Reading an antibody interface on an archaeal Lrp/AsnC regulator

The starting design is an antibody Fv whose heavy chain (HC) and light chain (LC) sit together over a loop of the target, an archaeal transcriptional regulator of the Lrp/AsnC family. Residues are numbered sequentially along each chain, not by an antibody scheme.

Target: MMTMGSDMEQALTALYGEDQVAAVITLKVDTKEADRIATEIAKFDVVYDVYLVTGDTDIVAKARFKNYKGLKDFVLSSLAPISGIKDTKTLMVVTTYKEGGQSRAQS

Starting design: VH: EVQLVESGGGLVQPGGSLRLSCSASGFIFSHYQMHWVRQVPGKGLVWISFTDDIVGPLAYADSVRGRFIISRDNAKNTLYLEMNNLRGEDTAVYYCARKEYGLDDWGQGTLVTVSS VL: DIQLTQSPDSLAVSLGERATINCKSSQSLLGSKSGRNFLNWYQQRPGQPPRLLIHWASTRLSGVPDRFSGSGFGTDFTLTITSLQAEDVAIYYCQQSRALPLTFGQGTKLEIK

Folding the sequences together gives this model.
């Protein structure tokens, strides 16, 4: 099926109402803390990828949740308490085209 | 107990500006999406705008885009709607609402009248 | 934009009787992943703000009396009020949360006959 972002998947199903939520979370952190913070983030079961990156952010994590409440609880209860995080941006995944080297364009 | 109280409504001339406030209590304000909805007296409900600090995007109805600015101050538990270049069709009662399953909690509204 | 059309625009029902309000959507409100219909019902009593009664087409919020029930699928939805009481005099709105902008039906005024 061709999904053309479908008005950003109908504005993330009218502001986060669908199940099976995936997010890319970017974090700016104290540079000296980056390895510790990435290691802590990697321990969460909802997180399946964590990278230290170059550029305007320091850590990129990929995570999956049952729904938006799960995402919200993770950001507020799991990420927020970690010392050394300066900023967090949560990017909701609209469509996954490929993941783990595997194409995922159809469902 | 969730409480939302709008203020800042009043009479304004076309082309004028007004800032509405919505004071929130009884919940952790930063954890929730907040919305503005308006209602012309005697008429139906029209969604205007939302903001969310967790994911971060803003959105506006087309009729107010470029003229209205939603913002929030989590330290003061306050939601704002800055309304610029007001028109007669903006005359309405303005409600703030907290989203949980739908628009679950509403304030009592504040009336904005745009009239020459 | 998704348009919601309610019927009737108004109705009068005797105390203790049943009121039925319909809402028809210009597009399906079904979420393919969740299987939920993103349709809400609100009550607005005179001089008061709206009150959310039902979300996901049929799930009552806590504190909403059992006499309110919602049903429907896809594009066709119904709010049913049984054992009508005087406090149920209000305007009822359906509202979709399948897509932005969020949109409301035009409202249905319920009166006691």
């Amino acid at each position: 099926m061709m999904t053309m972002g479908s008005d950003m998947e109908q504005a993330l199903t009218a502001l986060y109402g669908e199940d099976q939520v995936a997010a890319v979370i970017t974090l700016k952190v104290d540079t000296k803390e980056a390895d510790r913070i990435a290691t802590e983030i990697a321990k969460f079961d909802v997180v399946y990828d964590v990278y230290l990156v170059t550029g305007d952010t320091d850590i990129v994590a990929k995570a999956r949740f049952k729904n938006y409440k799960g995402l919200k609880d993770f950001v507020l209860s799991s990420l927020a308490p970690i010392s050394g995080i300066k900023d967090t941006k949560t990017l909701m995944v609209v469509t996954t085209y490929k993941e783990g080297g595997q194409s995922r364009a159809q469902s | 107990e969730v409480q939302l109280v709008e203020s800042g409504g009043g009479l304004v001339q076309p082309g004028g500006s007004l800032r509405l406030s919505c004071s929130a209590s009884g919940f952790i304000f930063s954890h929730y999406q907040m919305h503005w909805v308006r209602q012309v007296p005697g008429k139906g409900l029209v969604w205007i705008s939302f903001t969310d600090d967790i994911v971060g995007p803003l959105a506006y109805a087309d009729s107010v885009r470029g003229r209205f600015i939603i913002s929030r101050d989590n330290a003061k538990n306050t939601l704002y709607l800055e309304m610029n270049n007001l028109r007669g069709e903006d005359t309405a009662v303005y409600y703030c609402a907290r989203k949980e399953y739908g628009l679950d909690d509403w304030g009592q509204g504040t009336l904005v009248t745009v009239s020459s | 934009d998704i348009q919601l059309t309610q019927s009737p625009d108004s109705l009068a029902v005797s105390l203790g009787e049943r009121a039925t309000i319909n809402c028809k959507s210009s597009q399906s409100l079904l979420g393919s992943k969740s299987g939920r219909n993103f349709l809400n019902w609100y009550q607005q009593r005179p001089g008061q703000p709206p009150r959310l009664l039902i979300h996901w087409a049929s799930t009552r919020l806590s504190g909403v009396p059992d006499r309110f029930s919602g049903s429907g699928f896809g594009t066709d939805f119904t709010l049913t009020i049984t054992s009508l009481q005087a406090e149920d005099v209000a305007i009822y709105y359906c509202q979709q949360s399948r897509a932005l902008p969020l949109t409301f039906g035009q409202g249905t005024k319920l009166e006691i006959k």

HC Gln33, Phe50, Asp52, Val55 and Pro57 gather around target Leu15 and Tyr16, while HC His31 and Ile54 reach a helix carrying target Lys72 and Leu76. The first LC binding loop meets target Glu18 and Asp19, and the third lies against target Gln10, Ala11 and Leu15. Every structure here, and every judgment that a swap helps, harms or preserves binding, is computed rather than measured.

With HC Q33P, the modelled complex seems far more loosely bound. HC Gln33 hydrogen-bonds to the backbone of target Leu15 and rests against Tyr16. Proline cannot donate that bond, which may matter here, but the mutant has no reliable pose to inspect. The swap is dropped.

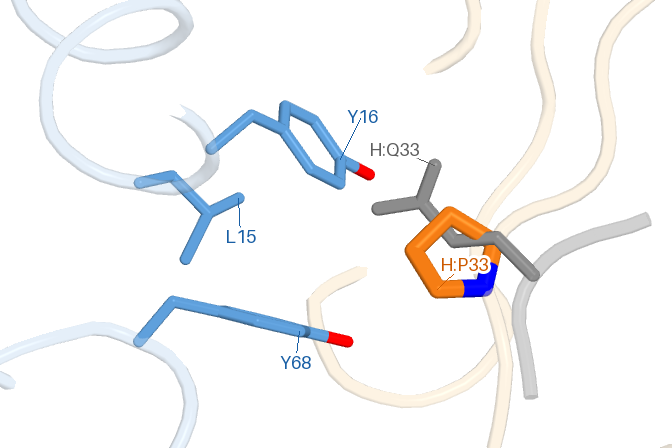
HC Q33P near target Leu15, Tyr16 and Tyr68, with the old side chain gray, the new one orange and target residues blue. These views use one predicted model apiece and draw its polar contacts as dashes; the text follows the consensus of the predictions, so the two can differ.

With HC Y101D in place, the binder is predicted to roughly match the best design so far, still the starting one. Neither tyrosine nor aspartate holds a lasting target contact, so the new charge apparently finds no partner. Tyrosine stays.

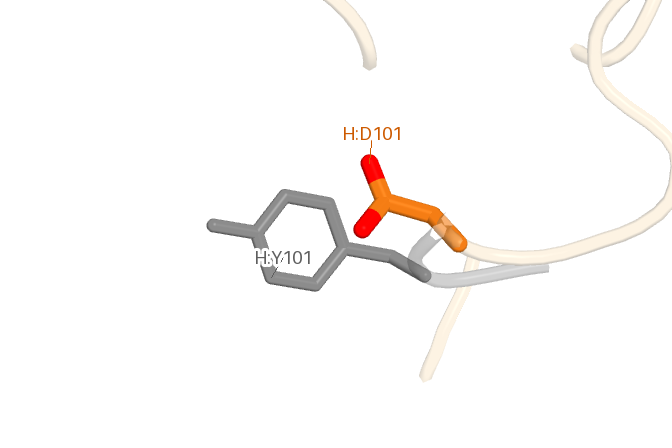
HC Y101D, with no target residue close enough to draw.

The HC H31M mutant is predicted to be less able to bind the target. HC His31 lies against target Leu76 and shares a hydrogen bond, involving backbone, with Lys72. Methionine yields no trustworthy pose; perhaps a flexible chain fits this helix less well than a flat, polar ring. Histidine is kept.

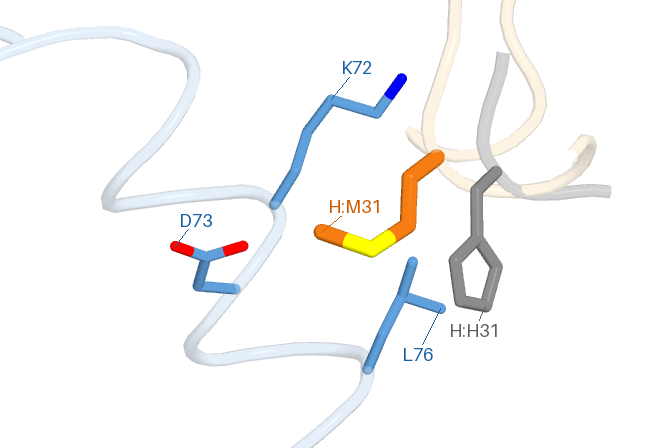
HC H31M beside target Lys72, Asp73 and Leu76.

Think of HC Q33P, P57M and K99A together as a large predicted upgrade to binding. HC Pro33 now sits against target Tyr68, replacing glutamine's contacts with Leu15 and Tyr16. HC Met57 reaches target Met8, Leu15 and Tyr16, where proline touched only Tyr16. HC Lys99 merely grazed target Ala14 and Leu15, and alanine makes no lasting contact. Target Tyr16 also gains packing from HC Phe50 and a hydrogen bond from HC Asp52.

Fuller burial of this greasy patch plausibly explains the gain, though no single swap can claim it. Notice that Q33P, damaging alone, is accommodated in this company. All three are carried forward.

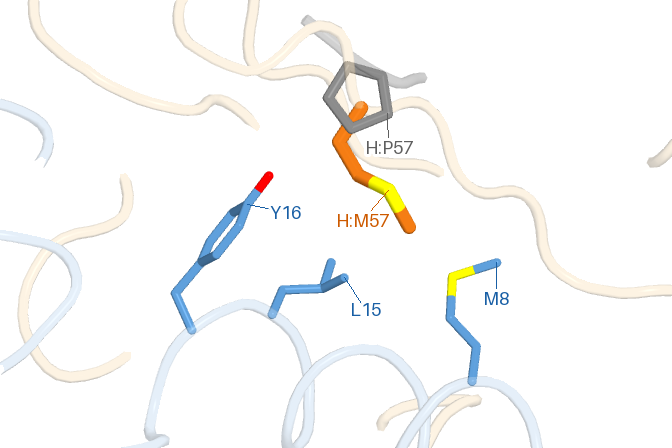
HC P57M with target Met8, Leu15 and Tyr16.

If LC S34P is applied to this new best design, binding is expected to fall sharply. Proline touches target Asp19 just as serine does, but the whole pose shifts. HC Pro33 leaves target Tyr68, and Tyr16 loses its new contacts with HC Phe50 and Asp52. Replacements, including a hydrogen bond from HC His35 to Tyr16, apparently do not compensate. The swap is set aside.

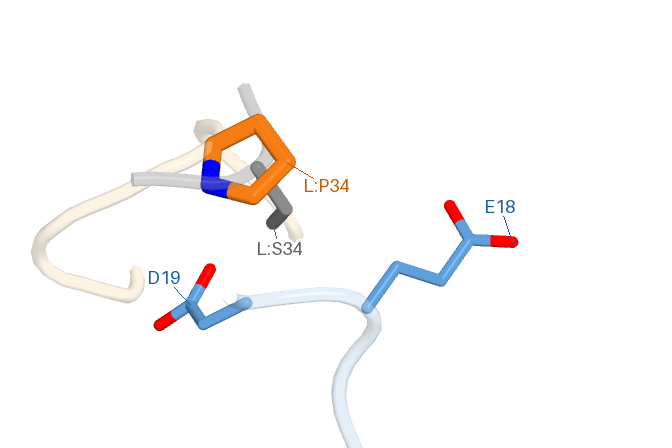
LC S34P near target Glu18 and Asp19.

Combining HC F50I, HC D52F and LC R98N gives a binder predicted to fall far below the best design so far. HC Phe50 covers target Leu15 and Tyr16, HC Asp52 hydrogen-bonds to Tyr16 and Tyr68, and LC Arg98 only brushes the target loop. No dependable pose emerges. Phenylalanine cannot replace aspartate's bonds, a likely cost that cannot be separated from the other swaps. None is kept.

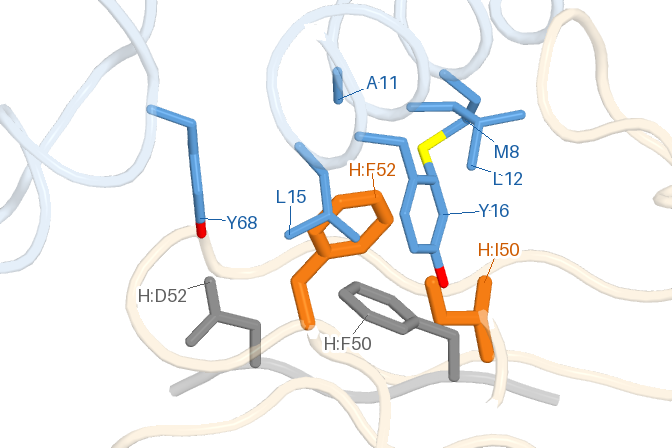
HC D52F and F50I among target Met8, Ala11, Leu12, Leu15, Tyr16 and Tyr68.

With LC S34N, R98L and L100Y, the modelled complex seems much more loosely bound. LC Ser34 touches target Asp19, LC Arg98 contributes little, and LC Leu100 nestles against target Ala11 and Leu15. Tyrosine may be too bulky for leucine's place, but the pose is too uncertain to tell. All three are dropped.

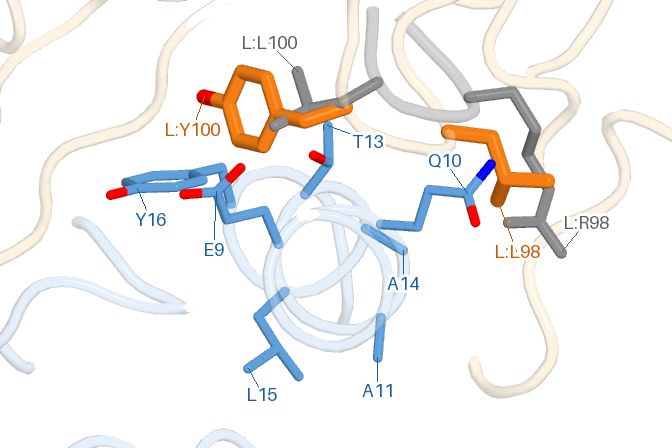
LC L100Y and R98L along the target loop, including Gln10, Ala11, Ala14 and Leu15.

With HC F50Y, HC D52L and LC L102F in place, the binder is predicted to underperform the best design so far by a wide margin. Again there is no convincing pose. The swaps add a hydroxyl at a nonpolar contact, remove the carboxylate that bonds to both target tyrosines, and enlarge a residue that only skims target Ala14. Any could contribute, and none is kept.

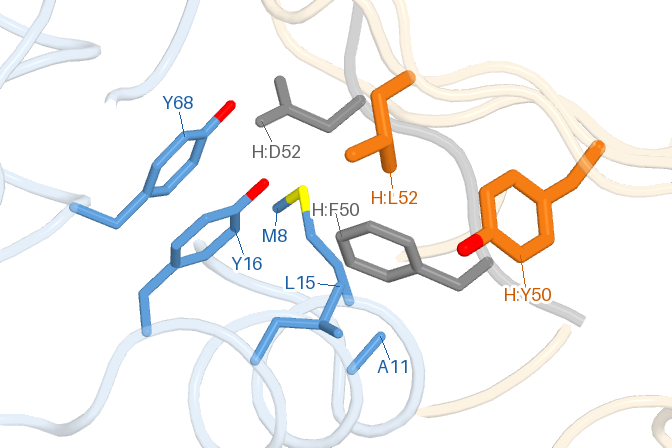
HC D52L and F50Y near target Met8, Ala11, Leu15, Tyr16 and Tyr68.

The LC F38L mutant is predicted to be far less able to bind. LC Phe38 lies across target Thr13 and Gly17, whereas the smaller leucine reaches only Thr13. The pose moves, and LC Lys33 and Ser34 gain contacts with target Asp19. Meanwhile HC His31, Pro33 and Phe50 lose their holds on target Lys72, Tyr68 and Leu15, respectively, which is probably the greater cost. Phenylalanine stays.

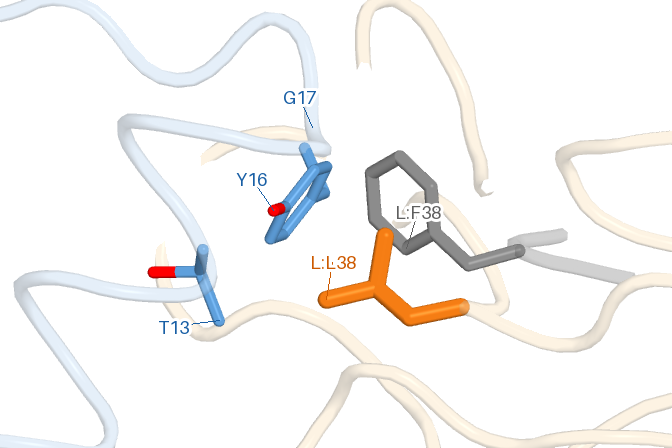
LC F38L beside target Thr13, Tyr16 and Gly17.

Think of HC Y101D, now added to the triple mutant, as a predicted upgrade. Position 101 still has no lasting target contact, but its neighbor HC Glu100 gains a salt bridge to target Lys72, while LC Ala99 slips off target Gln10. The benefit seems indirect: a more acidic loop may settle better beside the lysine-bearing helix. A previously neutral swap helps in this background, and it is carried forward.

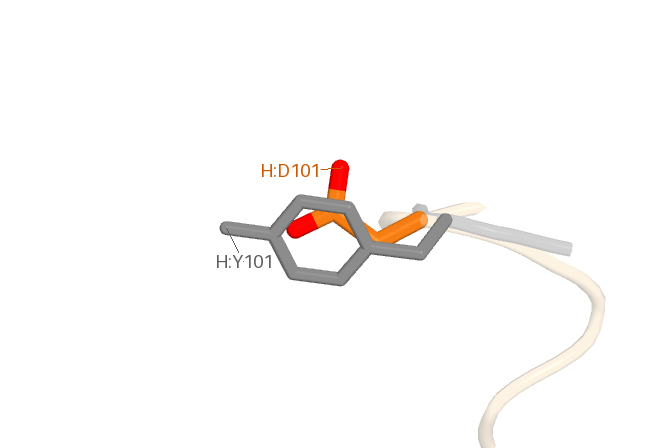
HC Y101D, with no target residue within drawing range.

If HC G56F is applied, binding is expected to go down. Glycine has no lasting target contact, and the added ring only grazes target Thr90, while HC Val55 gains a contact with target Tyr68. These contacts do not explain the decline. Glycine is retained.

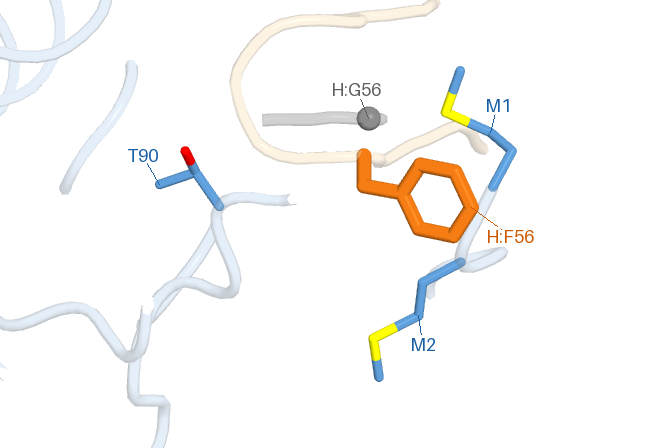
HC G56F near target Met1, Met2 and Thr90.

Assessed together, HC V55T, HC G56A and LC R36T give a binder predicted to trail the best design so far badly. HC Val55 fits among target Tyr16, Leu71, Thr90 and Met92; the more polar threonine hydrogen-bonds to Tyr16 but packs only against Met92. HC Ala56 gains a backbone bond to target Met2, while LC Thr36 forfeits arginine's salt bridge to target Asp19. HC Met57 also loses target Met8 and Leu15. The lost packing and charge pairing probably outweigh the new bonds, and the set is dropped.

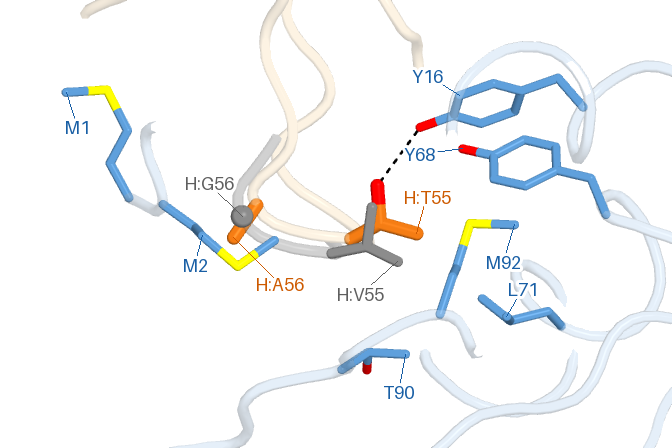
HC V55T and G56A with target Met2, Tyr16, Tyr68, Leu71, Thr90 and Met92.

With LC S32D, the modelled complex seems about as tightly bound. Both residues make a backbone hydrogen bond with target Glu18, which may be why the side chain matters little. HC Met57 loses its contact with target Leu15 at no evident cost. Serine stays.

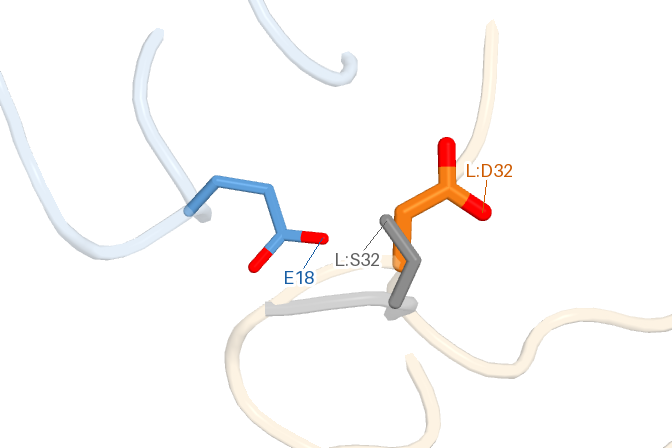
LC S32D beside target Glu18.

With HC Y32I, LC R98T and LC L100A in place, the binder is predicted to fall well behind the best design so far. HC Tyr32 and LC Arg98 touch the target only lightly, so shortening LC Leu100, which covers target Ala11 and Leu15, is the natural suspect. Without a credible pose or separate swaps, that remains a guess. None is kept.

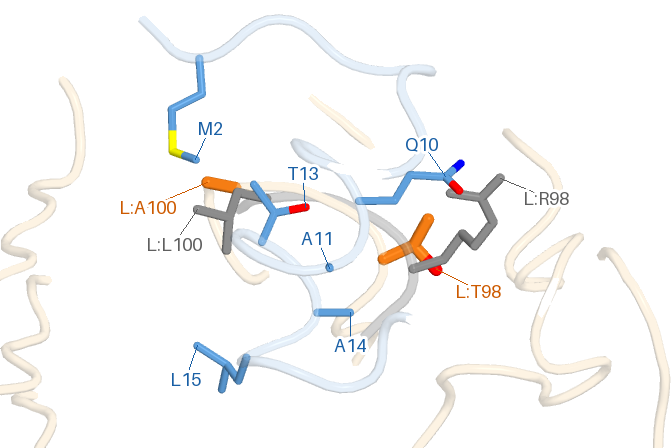
LC L100A and R98T near target Gln10, Ala11, Thr13, Ala14 and Leu15.

The mutant combining HC G56Y, LC F38L and LC A99M is predicted to be about as able to bind as the best design so far. HC Tyr56 reaches target Lys89, Thr90 and Leu91, which glycine did not, and LC Met99 firms up a faint contact with target Gln10. LC Leu38 only skims target Thr13 and Gly17 and loses Glu18, but LC Trp56 now meets Gly17 and LC Ser32 adds a bond to Glu18. Gains and losses may cancel, and the set is not adopted.

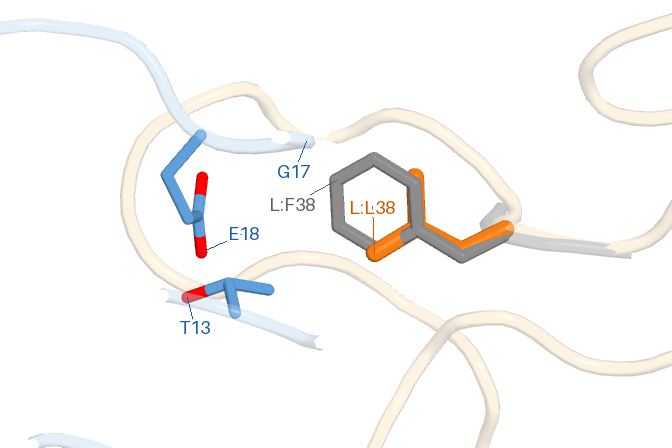
LC F38L with target Thr13, Gly17 and Glu18.

Think of HC D52L, LC S34K and LC F38L as a large predicted downgrade. HC Leu52 touches target Leu15 and Tyr68 but cannot make aspartate's hydrogen bonds. LC Lys34 rests against target Glu18 without a salt bridge, giving up serine's bonds to it, and LC Leu38 loses Glu18 too. The pose shifts, pulling HC Pro33 and Phe50 from their partners. Weakening both sides of the interface at once may be the problem, and all three are dropped.

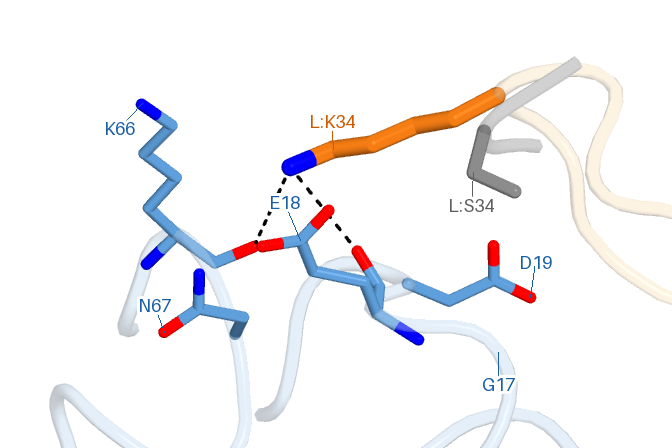
LC S34K near target Gly17, Glu18, Asp19, Lys66 and Asn67.

If LC S34P, F38L and T59K are applied together, binding is expected to go up. LC Pro34 keeps the contact with target Asp19 but loses serine's bonds to Glu18. LC Leu38 only brushes target Thr13 and Gly17, less than phenylalanine did, and position 59 has no lasting contact before or after. The gains lie nearby: LC Ser32 adds a bond to target Glu18, LC Lys33 pairs backbone to backbone with Asp19, and LC Trp56 settles against Gly17.

The LC loop may simply seat better, and the extra lysine could suit this acidic patch from a distance, but no swap is isolated. S34P and F38L each hurt alone in an earlier background; here all three are kept.

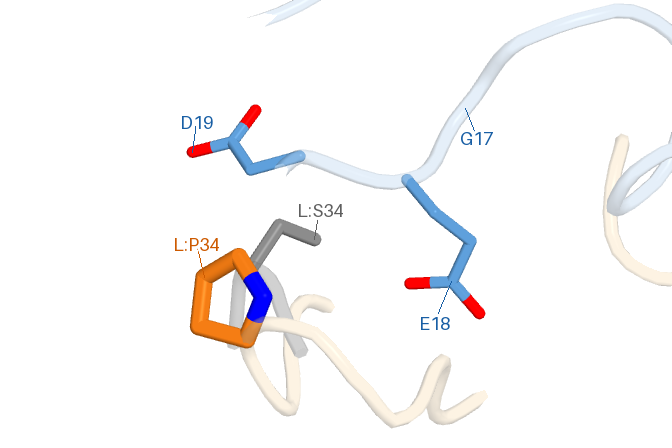
LC S34P beside target Gly17, Glu18 and Asp19.

This mutant is the best design overall, with a confidently modelled interface and far better predicted binding than the start. It carries HC Q33P, P57M, K99A and Y101D, and LC S34P, F38L and T59K.

Final design: VH: EVQLVESGGGLVQPGGSLRLSCSASGFIFSHYPMHWVRQVPGKGLVWISFTDDIVGMLAYADSVRGRFIISRDNAKNTLYLEMNNLRGEDTAVYYCARAEDGLDDWGQGTLVTVSS VL: DIQLTQSPDSLAVSLGERATINCKSSQSLLGSKPGRNLLNWYQQRPGQPPRLLIHWASKRLSGVPDRFSGSGFGTDFTLTITSLQAEDVAIYYCQQSRALPLTFGQGTKLEIK

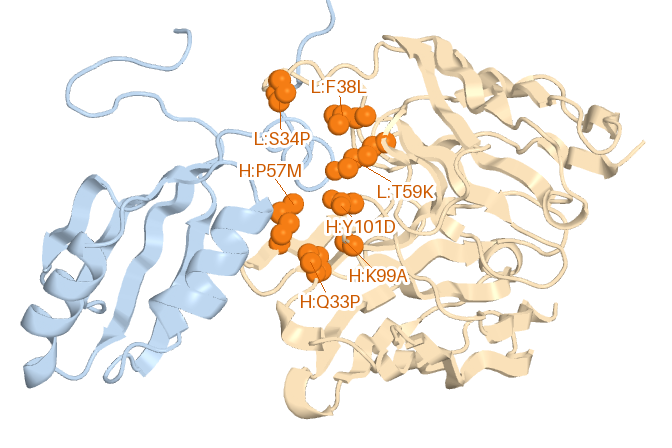
The whole final complex, with the target pale blue, the binder pale orange and side chains that differ from the start shown as orange spheres.

The predictions favor a nonpolar cover over target Leu15, Tyr16 and their neighbors, supplied by HC Phe50, Val55 and Met57 and a medium-sized aliphatic residue at LC 100. Within it, they favor a small hydrogen-bond acceptor, HC Asp52, for target Tyr16 and Tyr68, with HC Pro33 against Tyr68. At the edges they favor complementary charge: HC Glu100 and Asp101 end up paired with target Lys69, Glu100 also with Lys72, and LC Arg36 with Asp19. HC His31 holds the helix, while LC Ser32 and Lys33 hydrogen-bond along target Glu18 and Asp19.

They disfavor methionine at HC 31 and phenylalanine at HC 56. Hydrophobic residues at HC 52, resizing LC Leu100, and losing HC Val55 or LC Arg36 also look risky, although these were tried only in combinations. Finally, avoid judging HC 33, HC 101, LC 34 or LC 38 in isolation, because their predicted value depends on the rest of the binder.